Designing a minibinder against a Knr4/Smi1-like protein

An arginine in a loop, just past a short strand, marks the binding site on this Knr4/Smi1-like domain-containing protein from Actinomycetes. Around it lie other charged side chains, exposed backbone and nonpolar patches on nearby helices. All structures and changes in binding described here come from computation, and none has been checked by experiment.

Target sequence: MMISVELRQAFEAVRSAAKLEREWSMMNSFPEGISRAPGLDAPTEYLDLLTFVDGPILGQVVVYRCKVVESMQVYAEEDEGAPVRLGVEKWFCFGKANEDPLFINRRDGTVWGFPDRGIVWQDSEVFGQFAGSLGEFLETYALGSKYLTLPGVDEDDQWWRLLKHVGRV

Starting binder, 76 residues: MEELVEELKREYPEDELTPEVVKAYEDFVEAYKAGGGDEAIENFIDDLNQFANSTQDEEVKEILKEMIALLFEALQ

Backbone model:
Amino acid sequence: MMISVELRQAFEAVRSAAKLEREWSMMNSFPEGISRAPGLDAPTEYLDLLTFVDGPILGQVVVYRCKVVESMQVYAEEDEGAPVRLGVEKWFCFGKANEDPLFINRRDGTVWGFPDRGIVWQDSEVFGQFAGSLGEFLETYALGSKYLTLPGVDEDDQWWRLLKHVGRV
Amino acid sequence: MEELVEELKREYPEDELTPEVVKAYEDFVEAYKAGGGDEAIENFIDDLNQFANSTQDEEVKEILKEMIALLFEALQ
């Protein structure tokens, strides 16, 4: 139970708000948590999140469900032809923002991704840290004001409007 | 009651779906027949949303979105 009270409360608020509109209900997802995933080689904080919510979809931010995430590690595979090589031994792909994969650094738990706008992530030279932890990433990007900084997001985004509705932004 | 299951089978034959979608469908049918009701439908929608967001195949993504819309109507 590493998920903070604040983060849990934020999730419950947005989950409840999403039920108020058909658009929000259809475009976002808050699956029930699962028992601790057996045999999944994943960062502890990701596994803890899954016990609370098994792969939420928060607008442009997708956290992969337990049953999907192993196949998505293909995005963390080293790519000799790309500016950023990655590598599954260092990076765990836990989701995406828009079409850009999001990673946890397996060594220190920091969250990284591709902040460039207007370039496909495979061609980007900019691979940078978004947050010091998964919890921080969720609180500040997926559920907070930094959501507007993510690729593909503007003020008309359905999730941005939900965040404003519940007073998180 | 089984109108939803029959409609899905008719509109989306299993041989046109990926193995993970077929598995999720089978799990849904089992849960639905066991009396899971709307919860079974919601869980299947969650799976389909995940698959739609994890595939690079635009045709598969569109099929999944169509299935989601059909299932969502069943919740109404």

That arginine is the target's R65. The binder lays helix 3, which carries D46, D47, N49, Q50, F51, N53 and S54, across this region, while F72 and E73 in its helix 4 meet the target helix bearing R22, S25 and M26. Each design below substitutes binder residues in the working design, the best so far, and is compared with it.

1. With Q50→D and E73→D, the design is predicted to bind much more weakly. Q50 hydrogen-bonds to the backbone of target G55, V63 and R65, and E73 forms a salt bridge with target R22. The variant has no reliable placement. Aspartate is shorter than glutamine and cannot donate hydrogen bonds, a plausible problem at 50, though the substitutions are not tested separately.

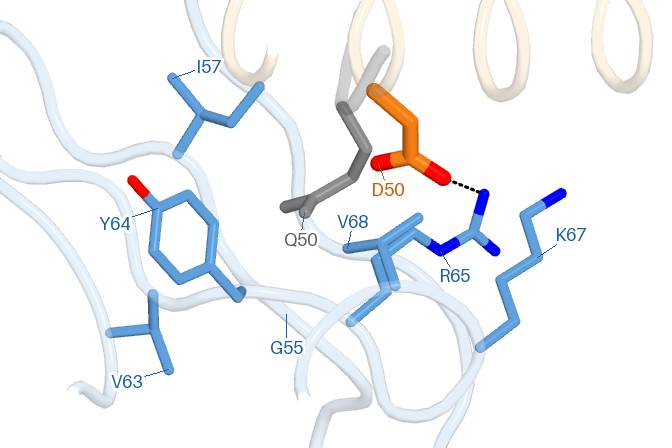
Q50→D near target G55, V63 and R65, with the old side chain gray, the new one orange and target residues blue. Dashes in these pictures mark polar contacts in a single prediction; a bond that most other predictions lack is treated as absent in the text.

2. Combining D46→E with Q56→F greatly underperforms in silico. E46 keeps the hydrogen bond to target S29 but leaves P31, and F56, in the loop after helix 3, trades a hydrogen bond to target Y75 for contact with V74. The binder shifts, and despite new contacts elsewhere, its D47 loses the salt bridges to target R65 and K67.

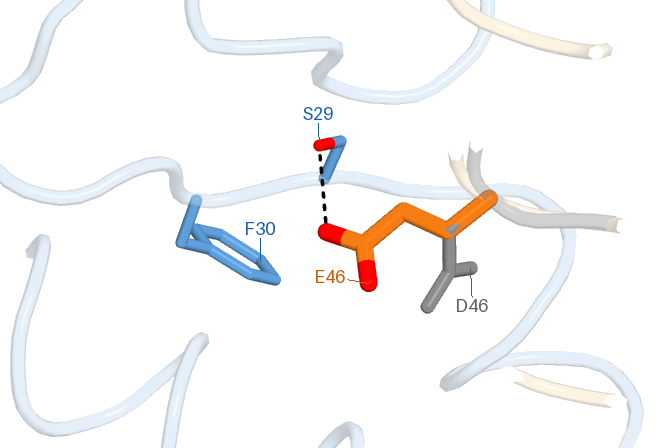
D46→E near target S29 and F30, with the old binder laid onto the new pose.

3. D47→L together with Q50→K gives far weaker predicted binding. Leucine cannot replace the salt bridges of D47, and lysine brings positive charge toward target R65 and K67. Either could explain why the binder finds no dependable position.

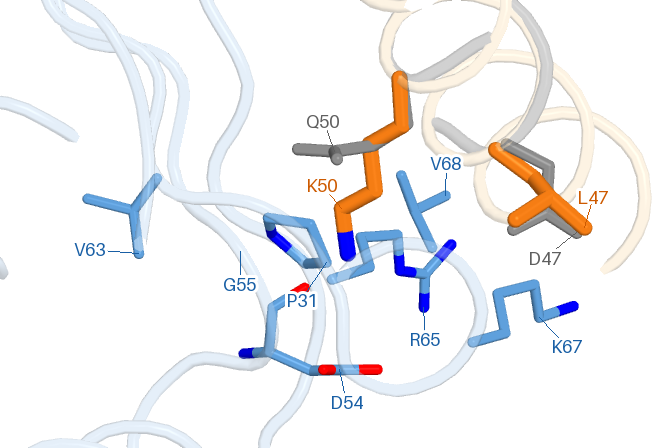
D47→L and Q50→K near target V63, R65 and K67, with the variant laid onto the earlier pose.

4. The pair F51→L and F72→Y underperforms in silico by a wide margin. F51 rests against target V68, whereas L51 makes no lasting contact. Y72 stays against target S25 and M26 and also reaches R22. The lost nonpolar contact at 51 is the likelier cause, though a cost from the added hydroxyl cannot be excluded.

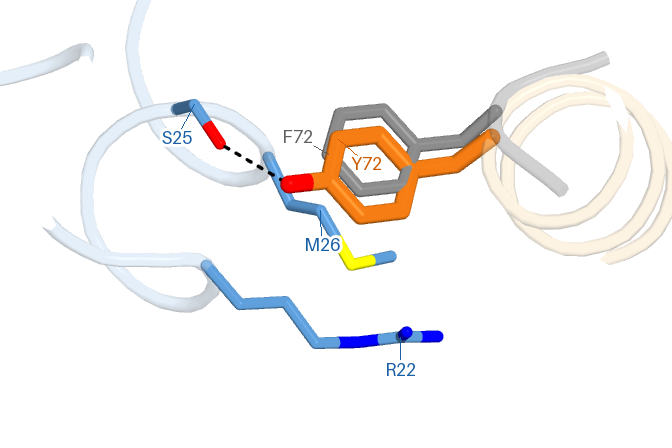
F72→Y beside target R22, S25 and M26.

5. A design carrying N49→Y and K61→N is predicted to bind much more weakly. Y49 retains the contact with target I57 and adds a hydrogen bond to the backbone of M26. In helix 4, N61 gives up only a glancing contact with target E99. These changes do not explain the large drop.

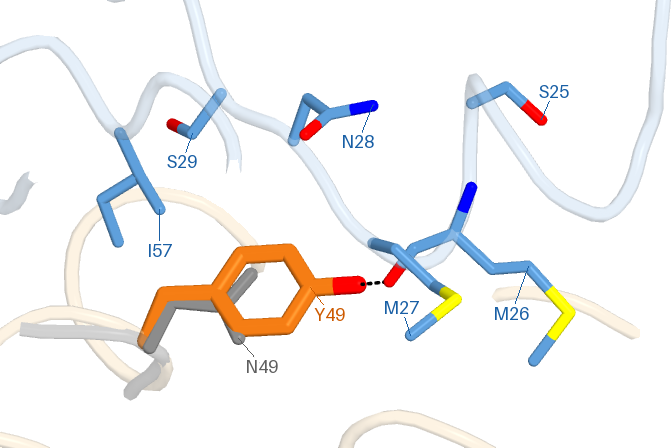
N49→Y near target M26 and I57.

6. On its own, D46→F sharply underperforms in silico. The ring lies against target M26 and S29, but the hydrogen bond to S29 and the contact with P31 disappear. Binder Q56 also loses target Y75, and binder F72 loses S25. This loop surface seems to suit a small polar side chain better than a bulky ring.

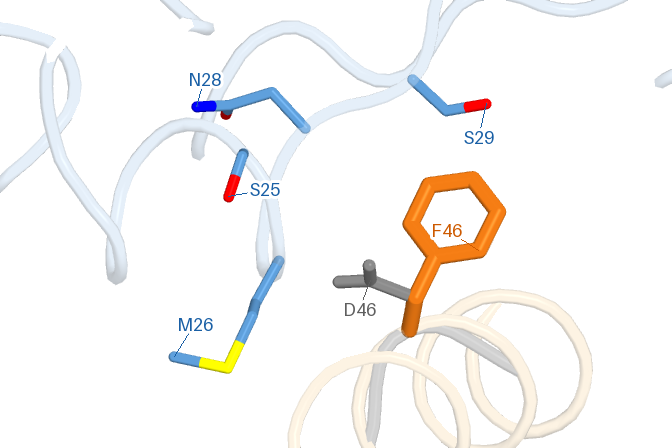
D46→F near target M26 and S29, with the old binder laid onto the new pose.

7. Predicted binding is far weaker with D47→Y and K61→V, and the binder's position becomes uncertain. K61 only grazes the target, whereas D47 pairs with target R65 and K67. Removing that negative charge is the more plausible cause, although both substitutions could contribute.

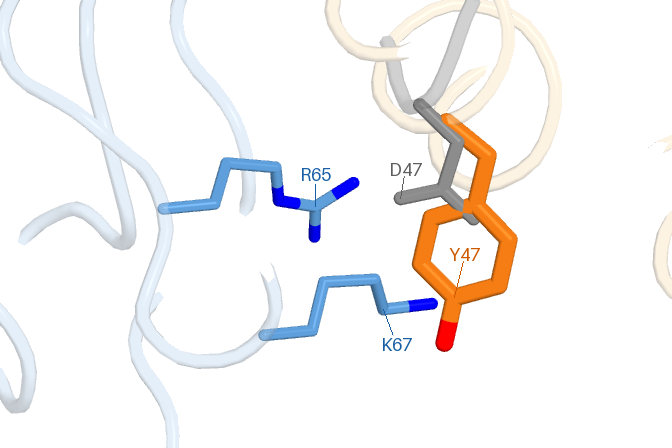
D47→Y beside target R65 and K67, with the variant laid onto the earlier pose.

8. Introducing Q50→E and N53→L yields a design that is predicted to bind much more weakly. No convincing complex emerges. Glutamate has the reach of glutamine but lacks its donor group for backbone carbonyls, while leucine cannot make the side-chain hydrogen bond from N53 to target K96. Their effects cannot be separated.

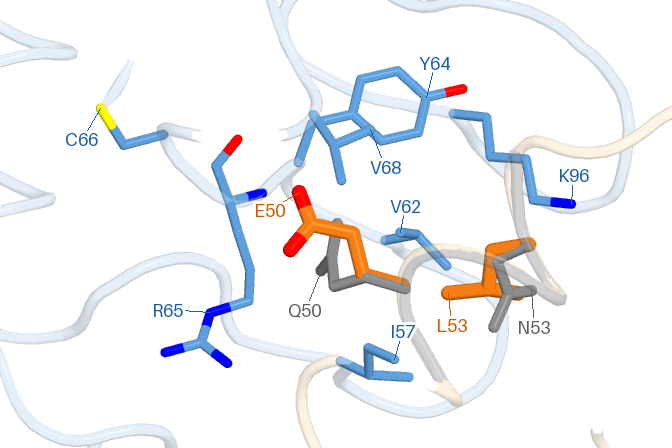
Q50→E and N53→L near target V62, R65 and K96, with the variant laid onto the earlier pose.

9. N53→H alone leaves predicted binding about the same. Histidine still lies against the target's strand residues V62 and K96 and keeps the backbone hydrogen bond with K96. The side-chain bond to K96 goes, as does the salt bridge from binder E73 to target R22, so neither appears essential. The substitution is not retained here.

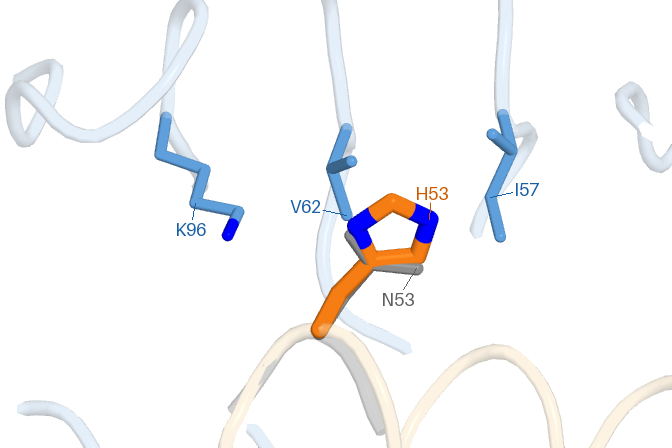
N53→H beside target V62 and K96.

10. With A69→M in helix 4, the design performs on a par with the working design in silico. Methionine turns a marginal contact with target M26 into a fuller one, but the extra nonpolar contact brings no evident benefit. The starting sequence remains the working design.

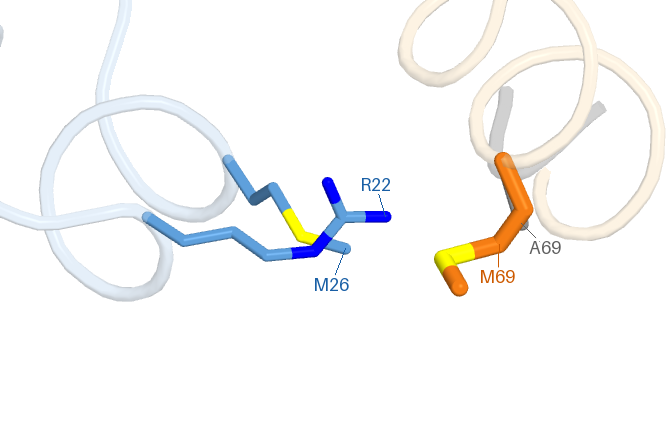
A69→M near target R22 and M26.

11. D46→L with E73→D falls far behind in silico, and the complex cannot be modelled with confidence. Leucine cannot hydrogen-bond to target S29, and aspartate shortens the reach toward target R22. Since design 9 tolerates losing the R22 salt bridge, position 46 is the stronger suspect.

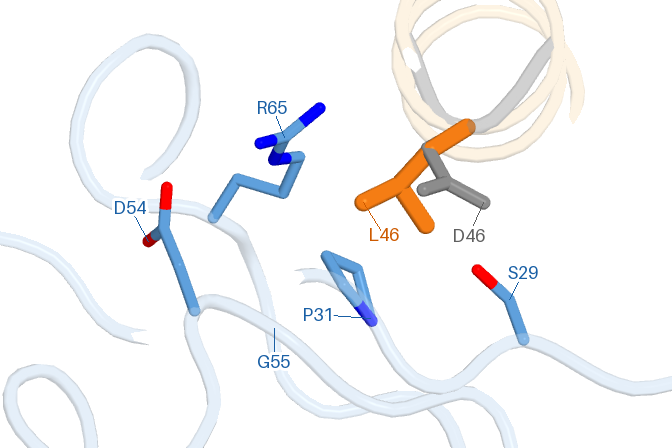
D46→L near target S29 and P31, with the variant laid onto the earlier pose.

12. The design with E39→K and N53→H is predicted to bind more tightly. E39, in helix 3, has no stable partner, but K39 forms a salt bridge with E32 in a target loop. H53 makes the same contacts as in design 9, where it is neutral alone, so the charge reversal probably supplies the gain. Both substitutions enter the working design.

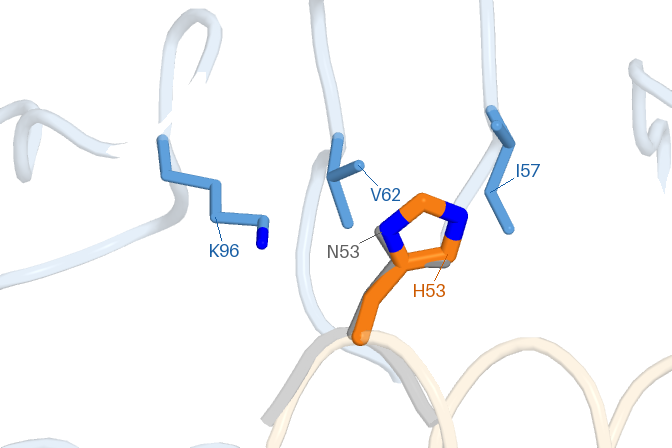
N53→H near target I57, V62 and K96.

13. Adding D47→N and S54→R weakens predicted binding greatly and leaves no trustworthy pose. Asparagine preserves the shape of D47 but not its charge, which complements target R65 and K67. Arginine may also be too large where S54 meets target M72. Either could be responsible.

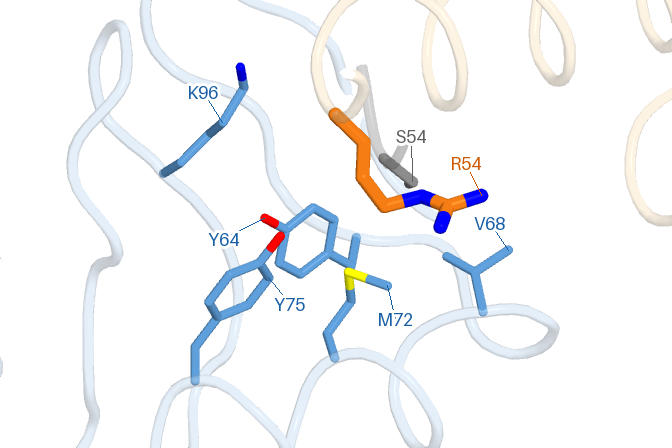
S54→R near target Y64, V68 and M72.

14. The single substitution N49→K outperforms the working design in silico and is carried forward. Lysine gives up the contact with target I57 and hydrogen-bonds to the backbone of S25, M26 and N28. Carbonyls exposed at the end of a helix suit a positively charged amino group. That may explain the gain, as the neutral Y49 in design 5 bonds only to M26, although it has a companion substitution.

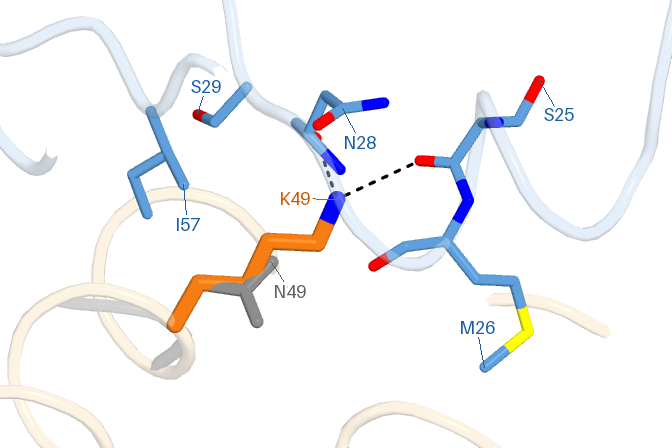
N49→K near target S25, M26 and N28.

15. E73→A makes essentially no difference to predicted binding. Alanine abandons the salt bridge with target R22, which again looks dispensable, perhaps because water competes for these charges. This points further toward positions 50 and 46 in designs 1 and 11. The working design keeps E73.

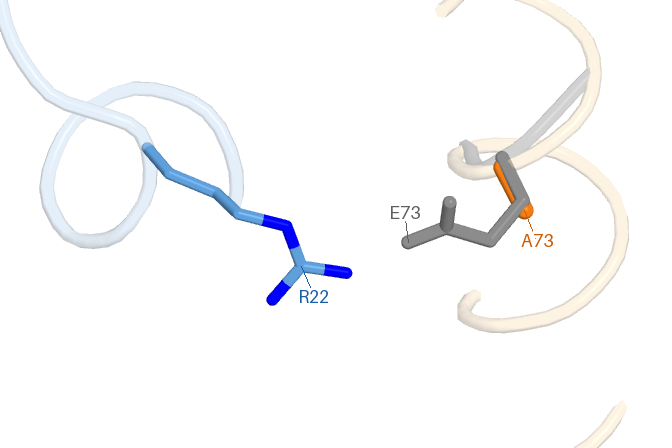
E73→A opposite target R22.

16. With Q50→N and S54→V, the design is predicted to bind more weakly. N50 keeps hydrogen bonds to the backbone of target V63 and R65 but misses G55. V54 adds target Y64 and V68 to its contact with M72, and binder N43 gains a backbone hydrogen bond with R65. The shorter amide may cost more than these contacts repay, though valine could also be at fault.

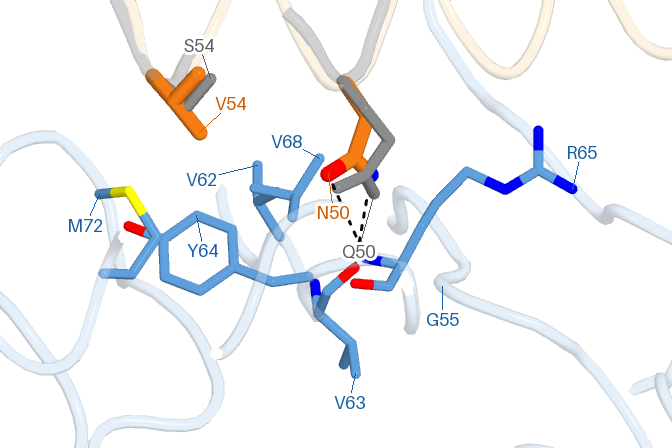
Q50→N and S54→V near target G55, V63, R65 and M72.

17. Together, K39→E and F51→K heavily underperform in silico. E39 replaces the salt bridge to target E32 with a close approach of like charges, and K51 loses the contact with target V68. Both changes plausibly hurt, in line with designs 12 and 4.

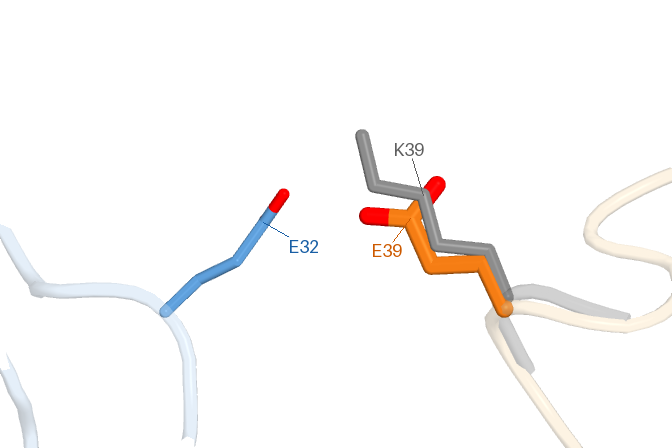
K39→E opposite target E32.

The best overall is design 14, which carries E39→K, N49→K and N53→H. It is predicted to bind much more tightly than the starting binder, and its interface is modelled with confidence.

Final sequence: MEELVEELKREYPEDELTPEVVKAYEDFVEAYKAGGGDKAIENFIDDLKQFAHSTQDEEVKEILKEMIALLFEALQ

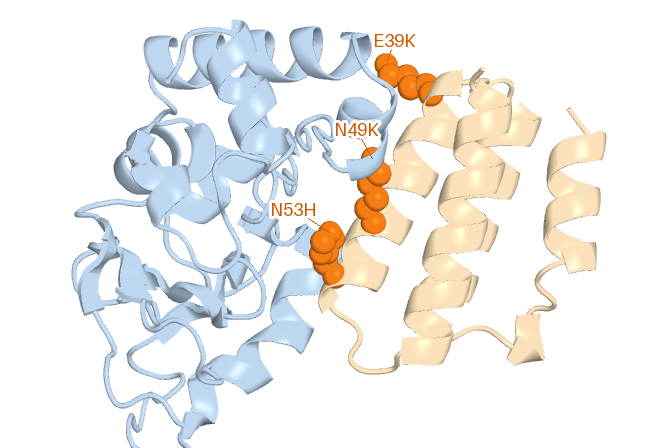
The final complex, with the target pale blue, the binder pale orange and side chains that differ from the start as orange spheres.

The predictions favor a binder whose helix 3 matches the target's charges and satisfies its exposed backbone. At the center, they favor glutamine at 50 for the backbone of target G55, V63 and R65, aspartate at 47 for R65 and K67, and phenylalanine at 51 against V68, although these positions are changed only in paired substitutions. Aspartate at 46 suits target S29 and P31. Lysine is favored at 49, for the backbone of target S25, M26 and N28, and at 39, opposite E32. Position 53 accepts asparagine or histidine, while a methionine at 69 or a salt bridge from 73 adds little.

The predictions argue against nonpolar bulk at 46, removing the negative charge at 47, shortening or charging the side chain at 50, giving up the ring at 51, and placing an acid opposite target E32. Extra contacts alone are a poor guide, since the gains here come with charged groups that meet complementary partners.